# Mutating a minibinder against a CobE/GbiG domain protein

The target is a CobE/GbiG C-terminal domain-containing protein.

Target sequence: MTALWVGFGCRAGCSAQALHDLLEQTLLEHDLPWADVRGIASIDMKAHEPGLVALAERLGLPFATYSPEALAPYQDRLSHHSARSFAATGCLGVSESAALAMAEDGIQCASMLRVSRRHSAVATLAIACTEPHRGCTQRST

Starting binder sequence: MSAEEAARRIERMLEAVLRAGRSPEHVKRVQGYVVEAMEEVLPEDAREEHRRLVREIARRLDARR

This is the structural model for those sequences.
Amino acid sequence: MTALWVGFGCRAGCSAQALHDLLEQTLLEHDLPWADVRGIASIDMKAHEPGLVALAERLGLPFATYSPEALAPYQDRLSHHSARSFAATGCLGVSESAALAMAEDGIQCASMLRVSRRHSAVATLAIACTEPHRGCTQRST
Amino acid sequence: MSAEEAARRIERMLEAVLRAGRSPEHVKRVQGYVVEAMEEVLPEDAREEHRRLVREIARRLDARR
Repeated sequence: MTALWVGFGCRAGCSAQALHDLLEQTLLEHDLPWADVRGIASIDMKAHEPGLVALAERLGLPFATYSPEALAPYQDRLSHHSARSFAATGCLGVSESAALAMAEDGIQCASMLRVSRRHSAVATLAIACTEPHRGCTQRST
Repeated sequence: MSAEEAARRIERMLEAVLRAGRSPEHVKRVQGYVVEAMEEVLPEDAREEHRRLVREIARRLDARR
């Protein structure tokens, strides 16, 4: 049982269905269950992107966004560095950075990319998790 | 995008990486990535000014260490 955190980048006006299709395809290809998906994330400039908001509502999942400054620590951990992304957003890779940031949000465990950047014509996606074999726990009882 | 706007975006990124406590080697690597990225998107006649501004930014950031 592994919590999965999904990071998205997308063009303005990307539909919720296009985002859903990319996620569904990715989960199927990697044998990952929908039930393990715990949230979706992006960069602050996408906080009100209608397709992302609608996707989160459709899935019943939290949607969080992060500033370029909050994503900066992850820039040397990306599998791909996008000139277009940096020019548009101030981040070399929104989907991977946002996934890693959400996976680490409020915990002291290292995150890792479970699925590196994927793309469609209109969106990018990455999936992060915490490292299960390092004895990382969030409980103190 | 002007050369000045591009350089400001690079400065903000590098400042954030430094505040996150990354090593000098990681900061230099990120600098290479973002400079190269901006040169891919800037018009050719803006690249010389952009390089000049980025060198000035790098000197200021080095002086702060």

Every structure and binding effect described here is computed, and none is measured.

## The helices facing target D76 and F86

Trial 1. Does the binder with H26A and E40Q retain, exceed or fall short of the binding of the reference, the best design so far and here the starting sequence?

Result: It is predicted to exceed it, and becomes the reference. In helix 2, A26 gives up histidine's hydrogen bond to target D76 but still touches it. Q40 stays against target A83, and binder M1 gains contact with target A87. Less bulk or less negative charge may help, but neither mutation is tested alone.

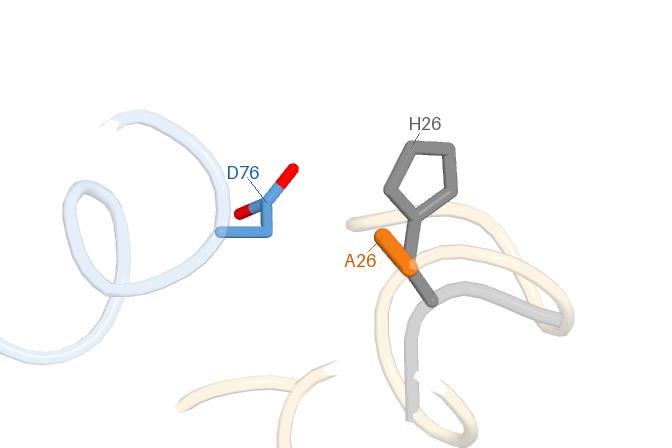
H26A beside target D76, with the old side chain gray, the new one orange and the target's residues blue. The close-ups each come from a single predicted structure, whose polar contacts are dashed; the discussion ignores those that don't recur across predictions.

Trial 2. What's the binding verdict on R22N with M38W?

Result: Unfavorable, with far weaker predicted binding and no reliable placement on the target. In the reference, the binder's loop residue R22 touches target P73 and forms a salt bridge with target D76, while M38 meets target F86 and A87. The lost charge or tryptophan's bulk could be responsible.

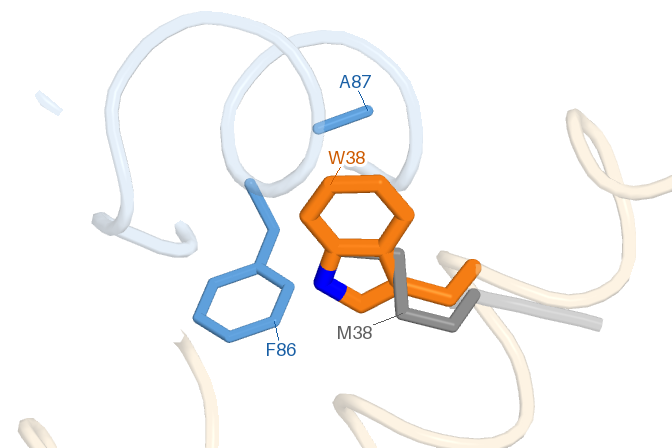
M38W, overlaid on the earlier pose, with target F86 and A87.

Trial 3. True or false: Y33Q with V34G would favor binding?

Result: False; the pair is predicted to disfavor it. Q33 adds a hydrogen bond to target H81 but loses tyrosine's contact with target L92. G34 only grazes target F86 and L92, where valine sits snugly. Lost hydrophobic packing probably matters, and glycine may also loosen helix 2.

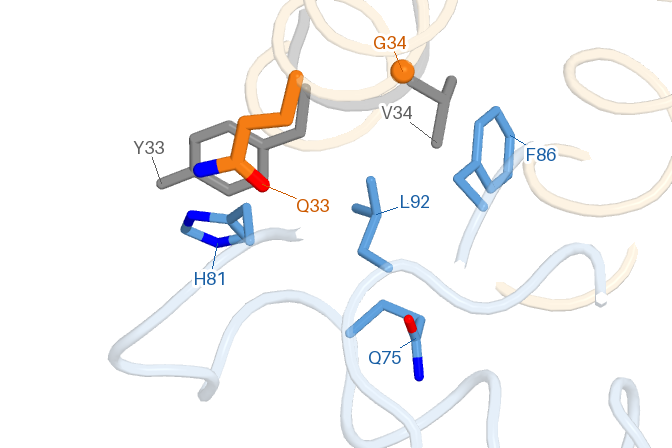
Y33Q and V34G with target Q75, H81, F86 and L92.

Trial 4. Rate A20I, A26Y and V34M together: helps, hurts or neutral?

Result: Hurts, greatly, in the prediction, and no dependable complex emerges. The reference's A20 and A26 lie against target P73 and D76 respectively, and its V34 against target F86 and L92. All three grow, which suggests crowding.

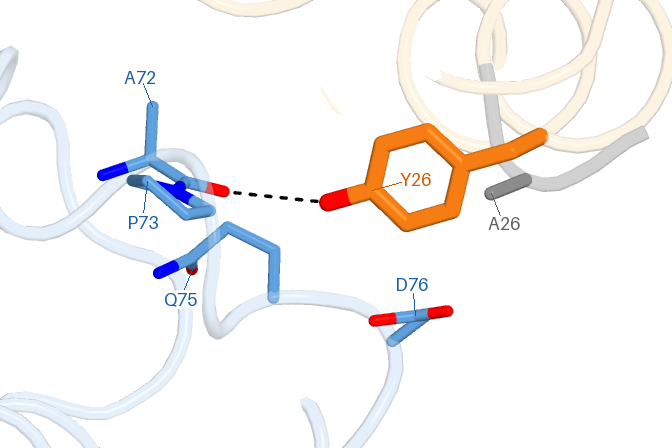
A26Y with target A72, P73, Q75 and D76.

Trial 5. Quick question: do M1I and V17F make the binder bind better?

Result: No, predicted binding is far worse, and the pose is uncertain. Before mutation, M1 touches target A87, and V17 in helix 1 touches target A72. A phenyl ring may not fit there, though M1I could contribute.

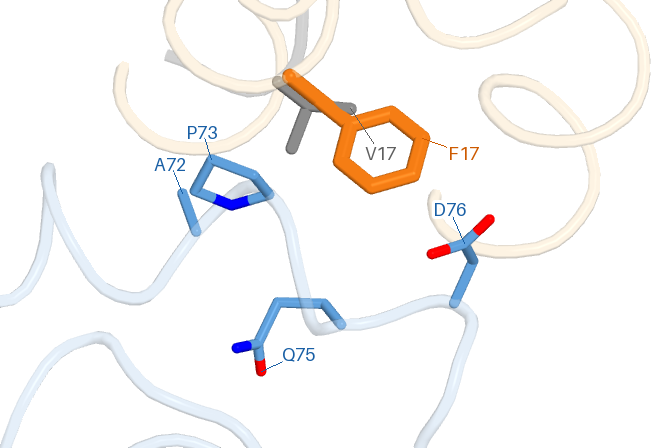
V17F with target A72, P73, Q75 and D76.

Trial 6. Does the M38Q and Q40F variant match, exceed or fall short of the reference?

Result: Its computed binding falls far short, without a trustworthy pose. Glutamine puts a polar amide where M38 meets the nonpolar target F86 and A87, a plausible mismatch. A large ring also replaces Q40 beside target A83 and may share the blame.

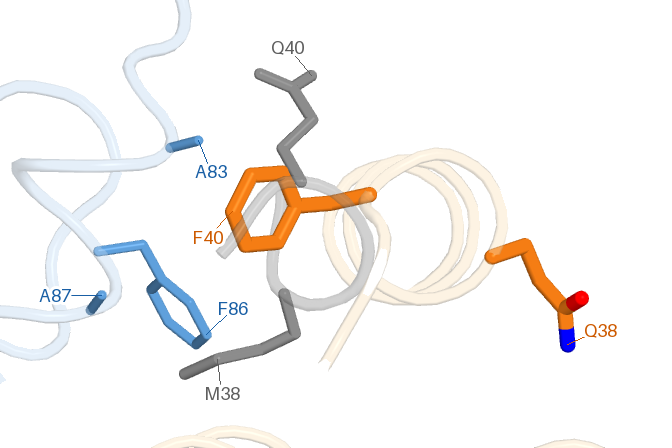
Q40F and M38Q, overlaid on the earlier pose, with target A83, F86 and A87.

## Backbone contacts and neighboring side chains

Trial 7. What's the verdict on R9N, I10F and R22Y?

Result: Indifferent, with no real change predicted, so the reference stays. N9 keeps arginine's hydrogen bond to the backbone of target F86 but loses the one to target A87. F10 only brushes target F86, which isoleucine packs against. Y22 trades the salt bridge for hydrogen bonds to the target backbone at A72, P73, Q75 and D76, perhaps offsetting the losses.

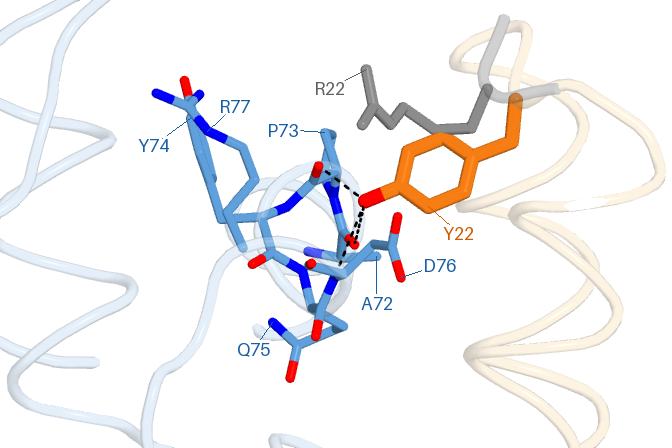
R22Y with target residues A72 through R77.

Trial 8. True or false: M13Y, A20T and A37I would favor binding?

Result: False; predicted binding drops sharply, leaving no clear docking position. The reference's M13 lies among target A72, Q75 and F86, where a rigid ring may fit less readily than flexible methionine. Both alanines also grow, beside target P73 and A83, so the cause is unresolved.

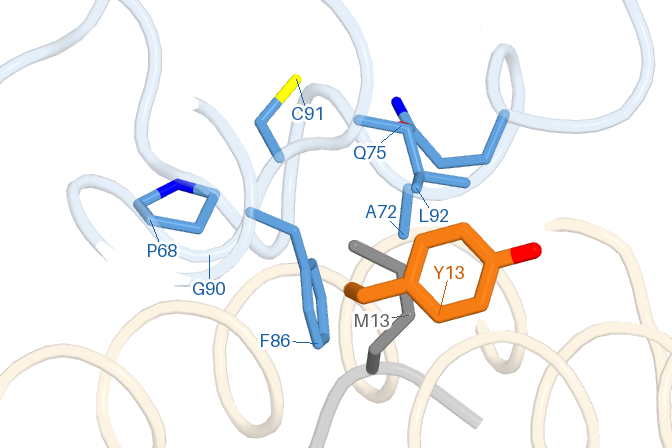
M13Y, overlaid on the earlier pose, with target residues including A72, Q75, F86 and L92.

Trial 9. How would you rate R9E with A20L: helps, hurts or neutral?

Result: Hurts, by a wide predicted margin, with no credible pose. Binder R9 donates hydrogen bonds to the backbone of target F86 and A87, which a glutamate side chain cannot do. Leucine may also crowd target P73 where alanine fits.

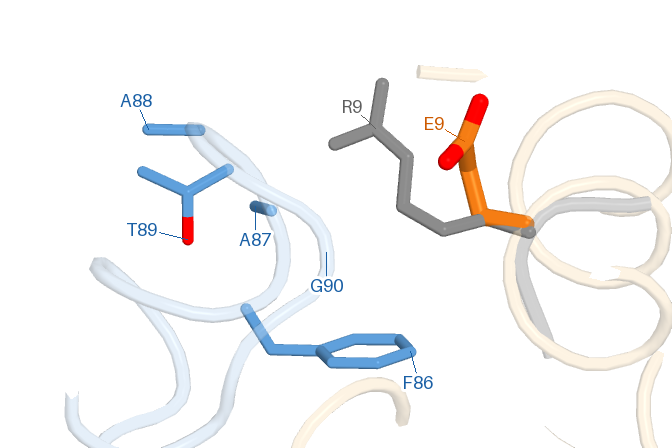
R9E with target residues F86 through G90.

Trial 10. Briefly, do V34F and A37V improve binding?

Result: No, modelled binding is worse. F34 keeps target F86 and L92 and adds target Q75, while V37 reaches beyond target A83 to target H81, F86 and L92. However, binder M13 loses target Q75 and F86, and binder R22 stops packing against target P73. The added bulk seems to displace useful contacts.

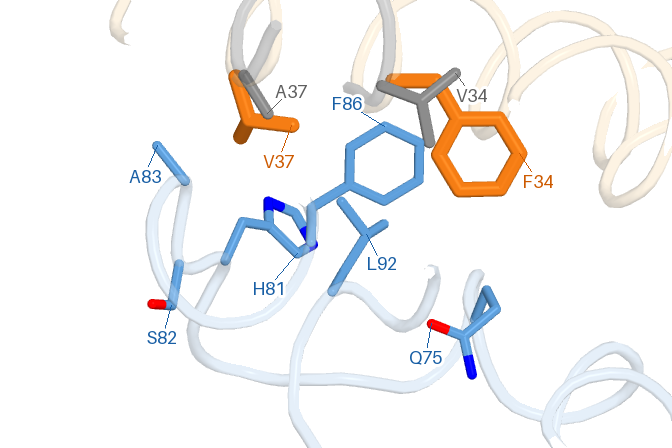
A37V and V34F with target Q75, H81, S82, A83, F86 and L92.

Trial 11. With R9D and R22I, does binding hold, rise or fall?

Result: It is predicted to fall steeply, and the binder cannot be placed reliably. Aspartate cannot replace R9 as a donor to the target backbone, and isoleucine cannot reproduce R22's salt bridge with target D76. Either loss might matter.

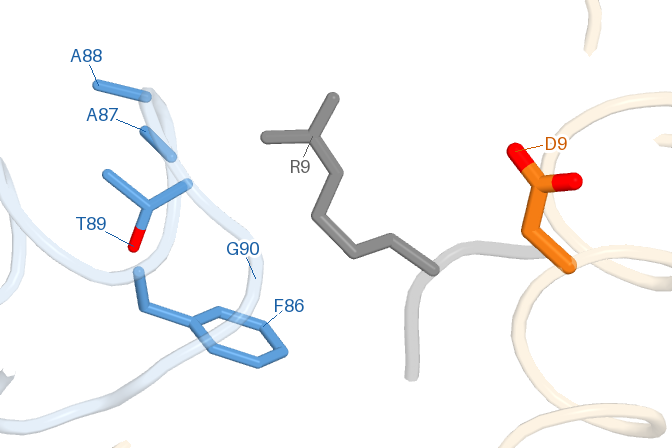
R9D, overlaid on the earlier pose, with target residues F86 through G90.

## The target surface from A72 to H81

Trial 12. What's the binding verdict on V30A with M38I?

Result: Favorable, with stronger predicted binding, and both mutations enter the reference. A30 keeps target D76 but lets go of target Q75, while I38 keeps target F86 but leaves target A87. Binder Y33 now reaches target D76, so a smaller residue 30 may let helix 2 settle differently. The contacts explain the gain poorly, since binder R9 loses a hydrogen bond and R22 nears the like-charged target R77.

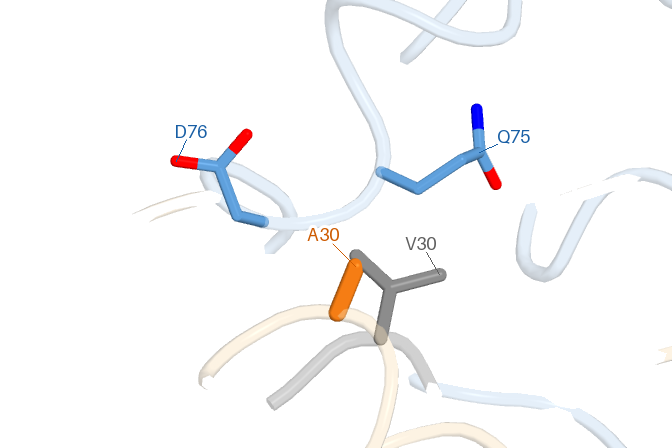
V30A with target Q75 and D76.

Trial 13. True or false: relative to this reference, A16K with V17F would favor binding?

Result: False; binding is expected to be much weaker, and the complex is poorly defined. The reference's A16 only skims target A72, while V17 rests against it. A second setback involving V17F points toward crowding, although lysine's effect is not separated.

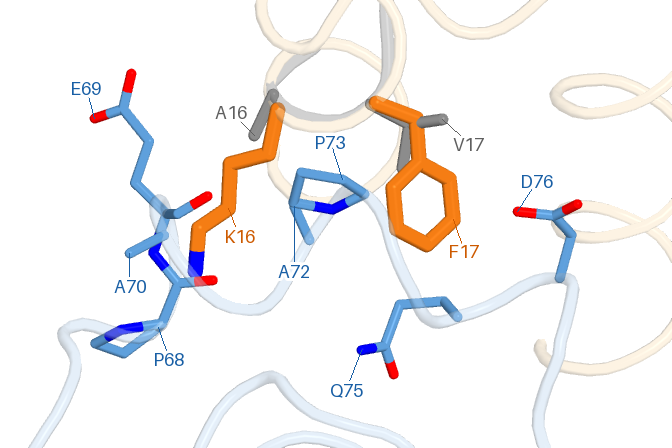
V17F and A16K, overlaid on the earlier pose, with target residues including E69, A72 and P73.

Trial 14. Rate I10F with A26Y: helps, hurts or neutral?

Result: Hurts, severely, by prediction, with no convincing pose. Rings replace I10 against target F86 and A26 against target D76. Because I10F appears in the neutral trial 7, A26Y is the likelier cause.

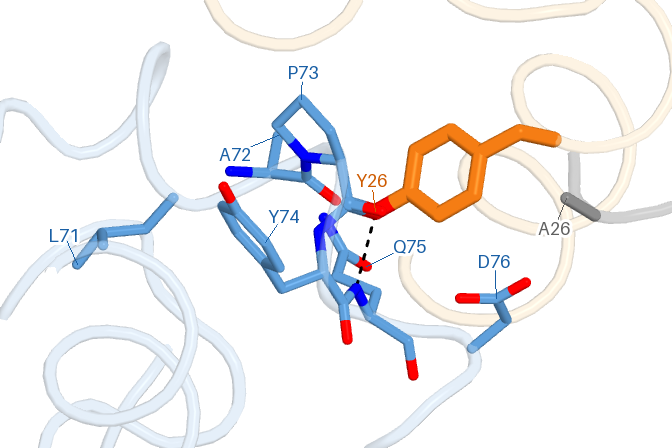
A26Y with target residues L71 through D76.

Trial 15. Quick check: do A26F and Y33A strengthen binding?

Result: No, computed binding is far weaker, and the placement is unreliable. Another large ring replaces A26 beside target D76, while Y33 loses the ring that touches target D76 and H81. The pair may overfill one spot and hollow out another.

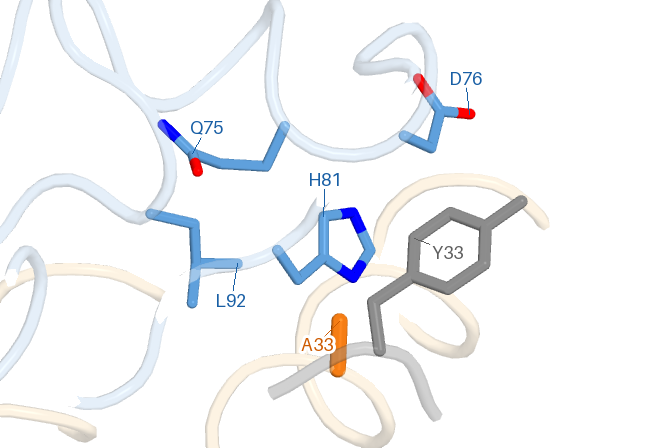
Y33A with target Q75, D76, H81 and L92.

## The patch around target A83, F86 and L92

Trial 16. Does the I38M, H50L and D62E variant retain, exceed or fall short of the reference's binding?

Result: It exceeds it in the prediction and becomes the reference. The restored M38 touches target A83 as well as F86. Binder positions 50 and 62, in helix 3, make no lasting target contact before or after, though they might influence the fold. No single mutation can take the credit.

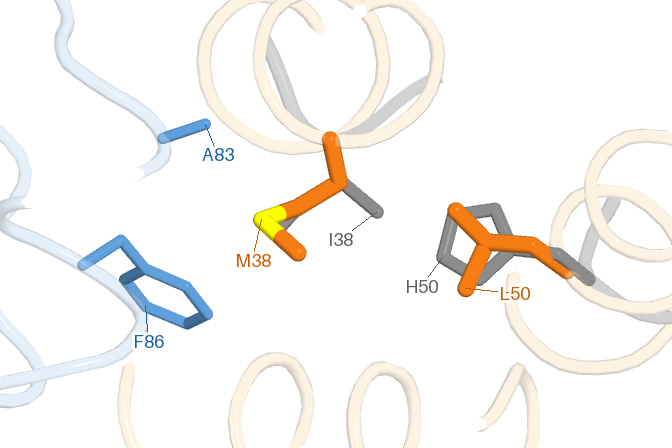
I38M and H50L with target A83 and F86.

Trial 17. What's the verdict on Y33W with V34H?

Result: Unfavorable, with a large predicted loss and no settled pose. Tryptophan enlarges the ring lying against target D76 and H81. Histidine brings polar atoms to valine's place against target F86 and L92, probably a poor match for that oily surface.

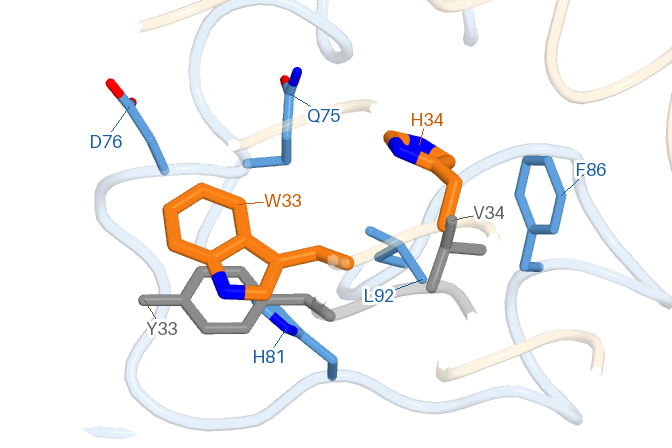
Y33W and V34H with target Q75, D76, H81, F86 and L92.

Trial 18. True or false: R19H, V34I and A37Y would favor binding?

Result: False; they are predicted to disfavor it strongly, and the pose is in doubt. R19H removes the arginine that pairs with target E69, V34I adds bulk beside target F86 and L92, and A37Y puts a ring where alanine meets target A83. Any of these could contribute.

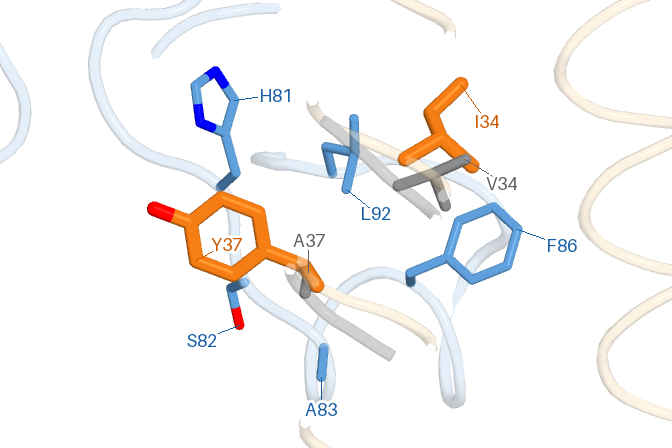
A37Y and V34I, overlaid on the earlier pose, with target H81, S82, A83, F86 and L92.

## The whole interface

The best design comes from trial 16 and carries H26A, V30A, E40Q, H50L and D62E. It is predicted to bind far better than the start, with a confidently modelled interface.

Final binder sequence: MSAEEAARRIERMLEAVLRAGRSPEAVKRAQGYVVEAMEQVLPEDAREELRRLVREIARRLEARR

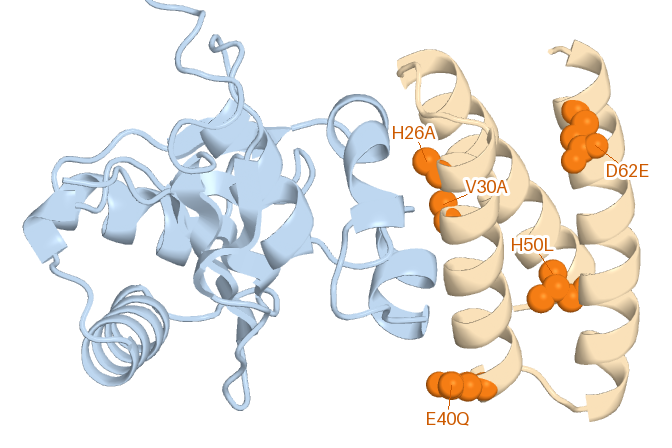
The final complex, with the target pale blue, the binder pale orange and side chains that differ from the start as orange spheres.

The predictions favor a hydrophobic cluster around target F86 and L92, built from binder I10, M13, V34 and M38, with isoleucine also tolerated at 38. They favor small side chains nearby: V17 against target A72, A20 against target P73, A26 and A30 against target D76, and A37 against target A83. Binder Y33 covers target D76 and H81.

Arginines supply the polar contacts. Binder R9 hydrogen-bonds to the backbone of target A87, R19 pairs with target E69, and R22 and R29 pair with target D76. Asparagine at 9 and tyrosine at 22 are tolerated together, apparently through backbone hydrogen bonds.

Since the mutations come in groups, the warnings are inferences. The predictions favor binders that avoid acids at 9, large rings at 13, 17, 26 and 38, larger replacements for alanine at 20 and 37, polar residues at 38, and departures from Y33 and V34.